Engineer: A phenylalanine on one of the target's helices meets both helices of my minibinder. The target is a STAS/SEC14 domain-containing protein from Mesonia.

Target sequence: MEIQPFPFLKCNKFYNLSDMSSPIKIIDSEIAYMEFYDNYVISSIKEDIIFDIEELHYMINIMDEQFPDKNFGYIANRIYSYNMNPVTYPVSSIHERLSAMAIVCYSEVSRKTALFEKDFFKKPFEVFDEIEEAKKWLQEILKK

Starting binder: NPPATPEEIRQLEEELERLSVELRRLHLRFAELFRQGRTDGPEEQALFAEAMRKMEEFKRTFEEYVRALQ

Here is the predicted structure of the unmutated complex.
Amino acid sequence: MEIQPFPFLKCNKFYNLSDMSSPIKIIDSEIAYMEFYDNYVISSIKEDIIFDIEELHYMINIMDEQFPDKNFGYIANRIYSYNMNPVTYPVSSIHERLSAMAIVCYSEVSRKTALFEKDFFKKPFEVFDEIEEAKKWLQEILKK
Amino acid sequence: NPPATPEEIRQLEEELERLSVELRRLHLRFAELFRQGRTDGPEEQALFAEAMRKMEEFKRTFEEYVRALQ
């Protein structure tokens, strides 16, 4: 097995390094792979998961521990097809510090499904084709 | 105000479970239609309207349930 270093992430140019930095913490569970940053999380739900209320509660507890005193955003990095119960959106809306949700989609089916779900979440919710666009949008929401 | 009775709480839980099952089935059906390339026909529009109505019922019932537990 080879360990691939990330030398290409060490660019000599000055970019917004917070957008290119490593996560503060990684949690890789049976439900999701999660990368935590200062005020947002990037989450990839595992392929065989049916995401329902029990899974939502697990995720909320983790996010509460990581963001105890601040507003935060959630980026769903939808690498896999998923099954979910849309009631998780209004239930998650009770969390006062979950300020916005971004969905990153890599297929037309995933994108159309996410656009359908947009009407279920009553806080800022947007669909993207790229992670960096989602991060930028979320940072603007969280500055408010 | 007085706390909800156990029977009132049970009734809310039963209603939320029924709505949850229906909403999951509607979401799965919508995803299936998307996979078939079907997006804007009359069946799809009716399915969307039903899902939105059920979601509003769920939201109202869920808010009532949260209040009843406090």

Analyst: That residue is the target's F116. All structures and binding effects here are predictions, so experiments might show something different.

Engineer: Each round makes one swap in the baseline, the best binder so far. Should F30Q be avoided?

Analyst: Yes, predicted binding drops. F30, on the binder's first helix, rests against target F116, and the glutamine variant has no reliable pose. A polar amide probably suits that ring poorly.

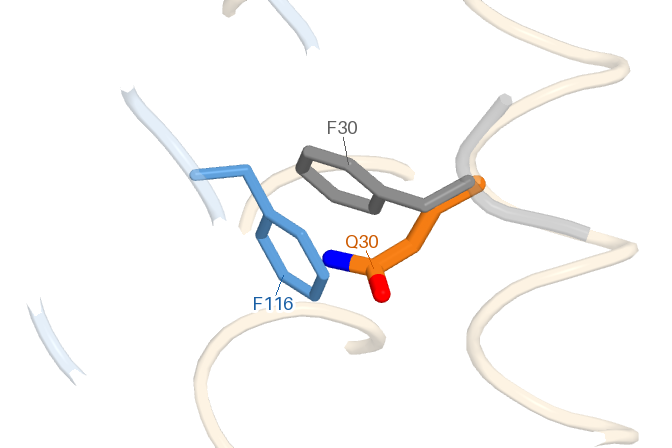
F30Q overlaid on the earlier design's pose beside target F116, with the old side chain gray, the new one orange and the target blue. Each close-up shows one of several predicted models, with close polar atoms joined by dashes; the text follows the consensus of the predictions, so the two can differ.

Engineer: Characterise the binding outcome of H27F.

Analyst: Impaired binding is predicted. H27 touches target M84, P86, F116 and E117, and hydrogen-bonds to E117. Phenylalanine cannot make that bond, which may be why the variant cannot be placed with confidence.

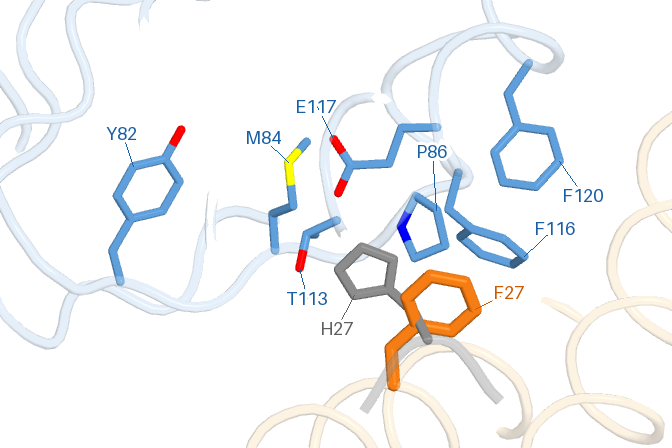
H27F among target residues including M84, P86, F116 and E117.

Engineer: Would F58I make the binder better?

Analyst: Probably not; it looks far worse in the predictions. F58, on the second helix, covers target V87, P90 and V91. No dependable pose emerges with isoleucine, which may be too short to span this nonpolar patch.

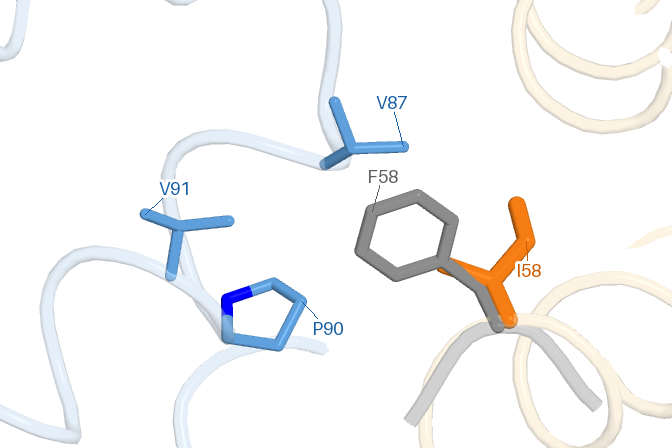
F58I overlaid on the earlier design's pose, with target V87, P90 and V91.

Engineer: Does the A31V variant hold the target more tightly?

Analyst: Seemingly yes, by a large predicted margin, and it becomes the baseline. A31 has no consistent contact, while valine grazes target V109 and T113. It may fill a small gap, though such light contact hardly explains so large a gain.

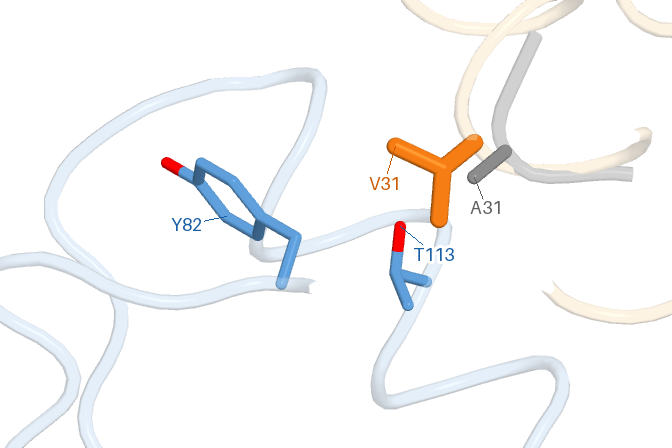
A31V with target Y82 and T113.

Engineer: Choose one label for F62Y: beneficial, detrimental or neutral.

Analyst: Detrimental, as modelled. Both rings lie against target V91 and I94, so the contacts don't separate them. The added hydroxyl may be unwelcome beside these hydrocarbon side chains.

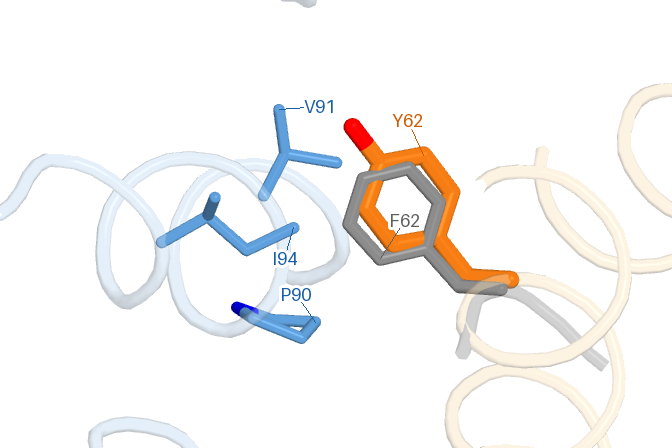
F62Y with target P90, V91 and I94.

Engineer: Is E63W a gain or a loss for binding?

Analyst: A predicted loss. E63, late in the second helix, has no stable partner in this baseline, and tryptophan only brushes target S93 and I94. Its large ring probably stays mostly exposed.

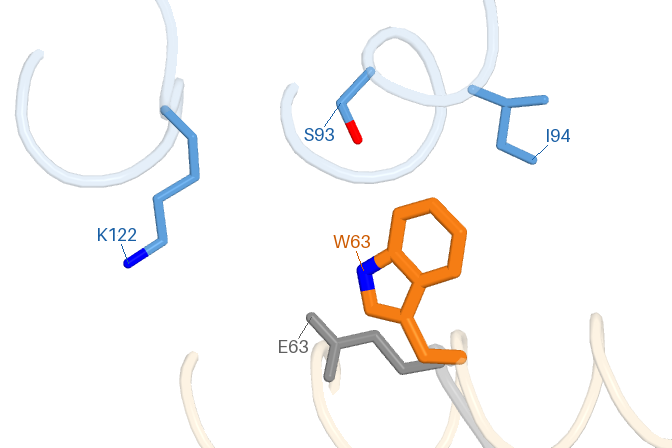
E63W with target S93, I94 and K122.

Engineer: Should M52R be avoided?

Analyst: No, it boosts predicted binding and joins the baseline. Methionine touches target D119 and F120, whereas arginine lies against F116, which binder H27 stops touching. A long, positive side chain plausibly suits an aromatic ring with an acidic neighbour.

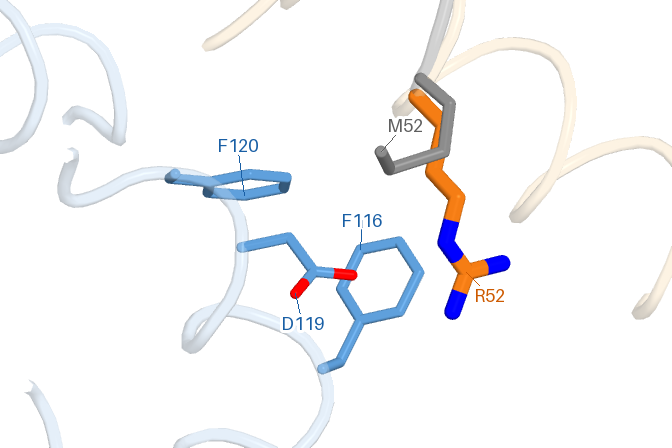
M52R with target F116, D119 and F120.

Engineer: Characterise the outcome of R52S.

Analyst: Computed binding is impaired, so R52 stays. Serine gives up arginine's contact with target F116, presumably for lack of reach. Binder H27 regains F116 and binder T39 meets target K112, but these don't compensate.

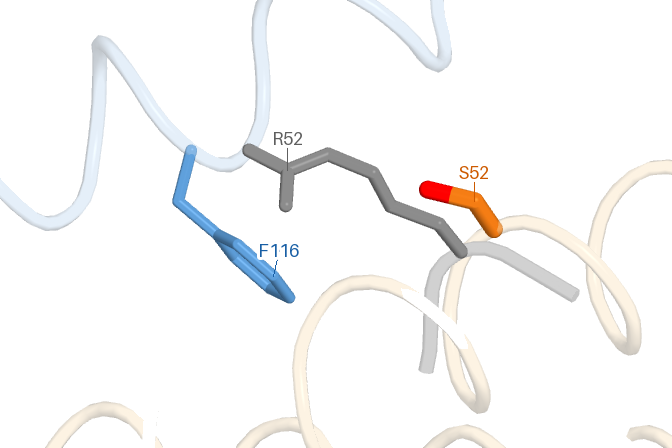
R52S with target F116.

Engineer: Would R24I improve the binder?

Analyst: Probably not; the prediction is worse. Either residue touches target I50 and N85 from the first helix. The cost may be indirect: binder F34 loses target F116, and binder K59 loses both target F120 and a hydrogen bond to the D119 backbone.

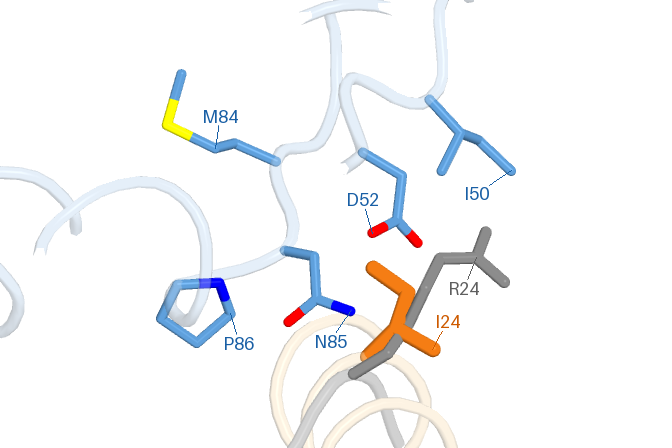
R24I with target I50, D52, M84, N85 and P86.

Engineer: Does V31F give a tighter hold?

Analyst: Seemingly not; the modelled grip loosens. Phenylalanine presses on target V109, which valine only skims, and binder H27 gains contact with target E117. However, binder R24 leaves target I50, and K59 again loses target D119 and F120. The bulky ring may shift the whole binder.

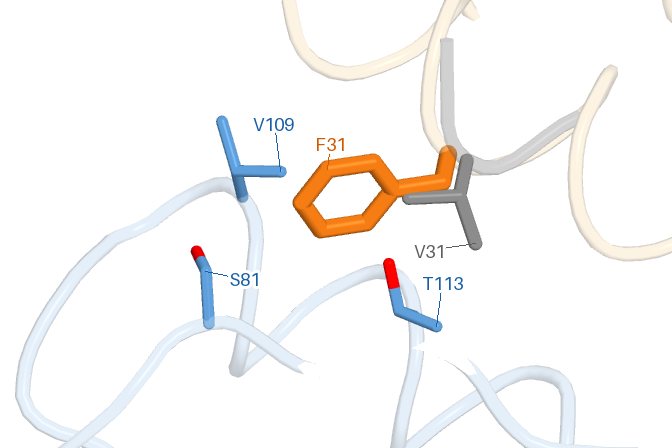
V31F with target S81, V109 and T113.

Engineer: Is F34W beneficial, detrimental or neutral?

Analyst: Strongly detrimental, by prediction. Both first-helix rings meet target K112, T113 and F116. Binder H27 gains target F116 and binder M55 gains target V87, but R52 comes off F116. The larger ring perhaps disturbs the fit around that phenylalanine.

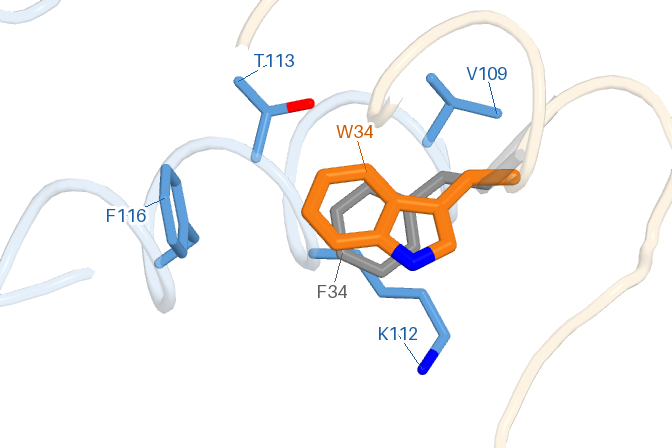
F34W with target V109, K112, T113 and F116.

Engineer: In your view, is R35L a gain or a loss?

Analyst: Seemingly a loss in computed binding. Both side chains reach target V109 from the first helix, and binder H27 adds contact with target E117. The contacts leave the drop unexplained.

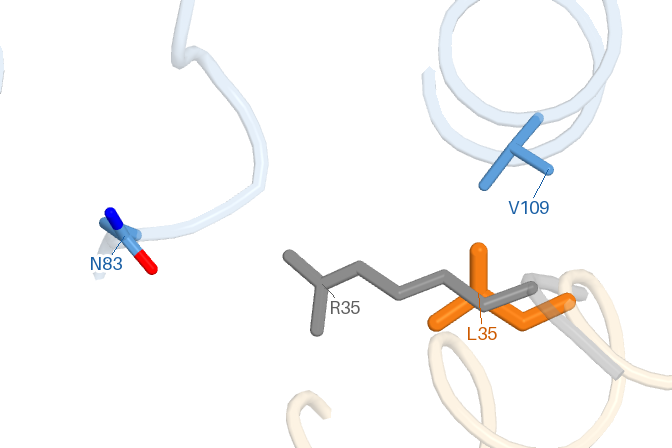
R35L with target N83 and V109.

Engineer: Should I avoid M55L?

Analyst: Yes, predicted binding falls sharply. On the second helix, leucine keeps methionine's contacts with target P86, P90 and F120 and adds V87. Yet binder F34 loses target F116, and K59 loses its bond to the target's D119 backbone. Branched leucine may fit less well than flexible methionine.

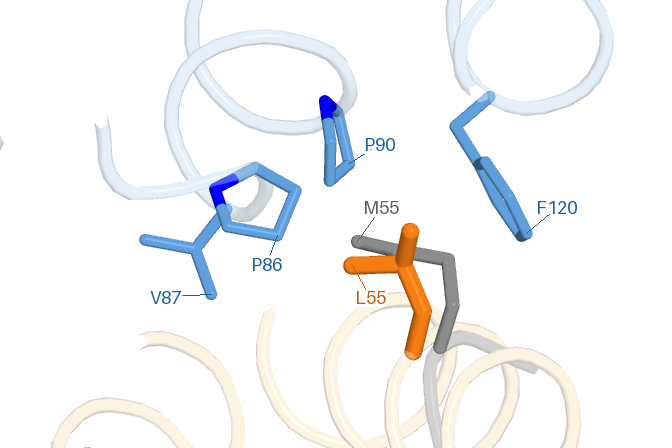
M55L with target P86, V87, P90 and F120.

Engineer: How would you characterise the round with F30V?

Analyst: Improved binding is expected, making this the baseline. Valine keeps the contact with target F116, while binder H27 gains packing against target E117 and loses a hydrogen bond to the M84 backbone. Taken with F30Q on the starting design, this suggests the position needs nonpolar character but no ring.

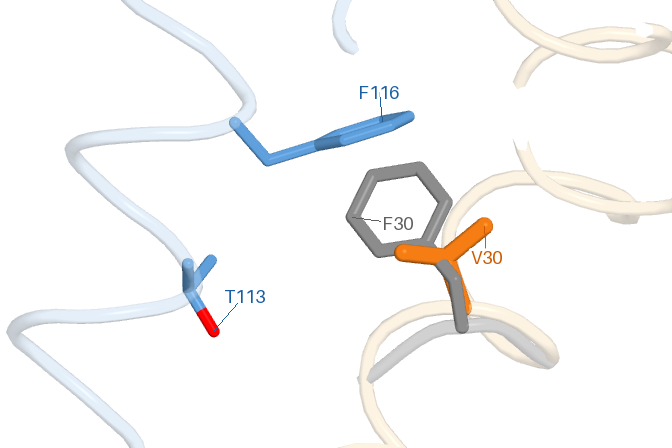
F30V with target T113 and F116.

Engineer: Would F34M make the binder better?

Analyst: Probably not; predicted binding looks unchanged, so F34 stays. Methionine reaches the same target residues, K112, T113 and F116. A flexible nonpolar chain can apparently stand in for the ring.

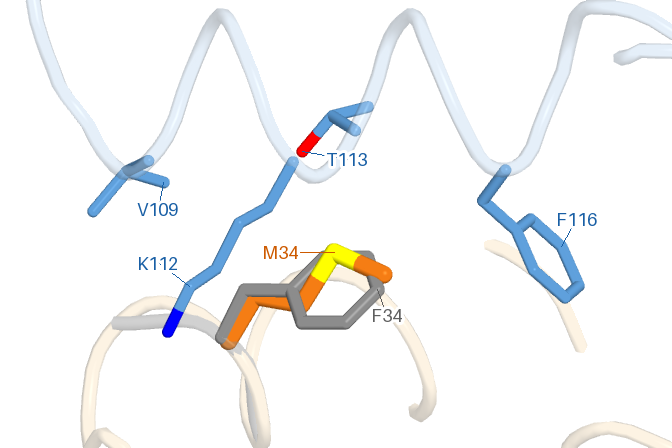
F34M with target V109, K112, T113 and F116.

Engineer: Does the L28Q variant hold on more tightly?

Analyst: Seemingly not; its modelled grip stays similar, and L28 remains. Glutamine gives up leucine's contact with N83 in a target loop, while binder H27 trades packing against target E117 for M84. The N83 contact appears to matter little.

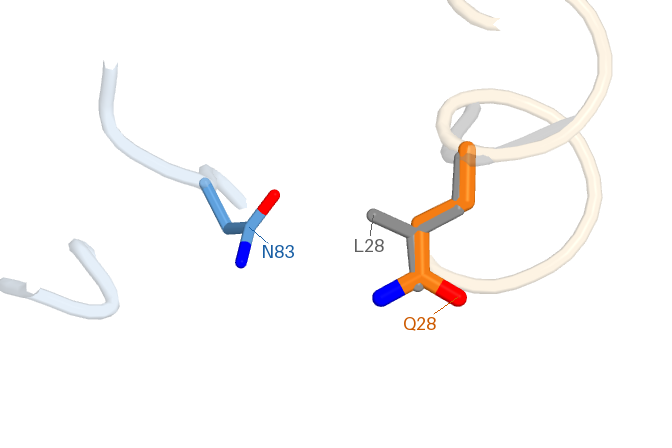
L28Q with target N83.

Engineer: Which label fits A51V: beneficial, detrimental or neutral?

Analyst: Neutral in the predictions, so the baseline stands. Both residues touch target F116 from the second helix. Binder H27 regains its bond to the target's M84 backbone but loses packing against E117, and M55 adds target V87. There seems to be room for valine without any net reward.

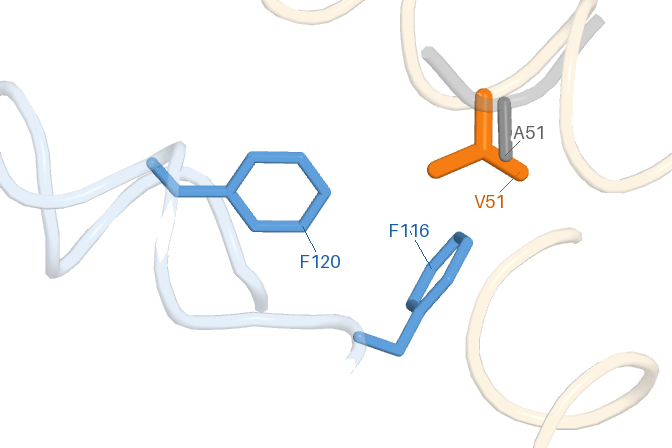
A51V with target F116 and F120.

Engineer: Which design is best overall?

Analyst: The one carrying F30V, A31V and M52R, which is predicted to bind far better than the start: NPPATPEEIRQLEEELERLSVELRRLHLRVVELFRQGRTDGPEEQALFAEARRKMEEFKRTFEEYVRALQ

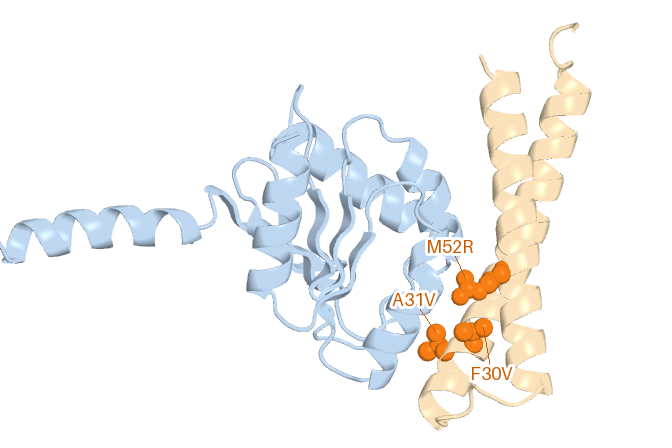
The final complex, with the target pale blue, the binder pale orange and the side chains that differ from the start as orange spheres.

Engineer: What does this target want from a binder?

Analyst: The predictions favor surrounding target F116 with binder V30, F34, F48, A51 and R52. Position 30 does best small and nonpolar, 34 accepts phenylalanine or methionine, and 52 prefers arginine, which also forms a salt bridge with target D119 in the final model. Nearby, position 31 favors valine over alanine or phenylalanine.

They also favor flexible M55 and aromatic F58 and F62 across the target's nonpolar stretch from P86 to I94. Hydrogen bonds link binder H27 to target E117, S20 to target N85, and K59 to the target's D119 backbone, though no swap tests S20 or K59 directly.

The modelled results argue against replacing H27 with phenylalanine, exchanging the arginines at 24 and 35 for nonpolar residues, or adding polar groups at 30 and 62. Tryptophan at 63 also costs, and the heaviest predicted penalties come from tryptophan at 34, leucine at 55 and isoleucine at 58.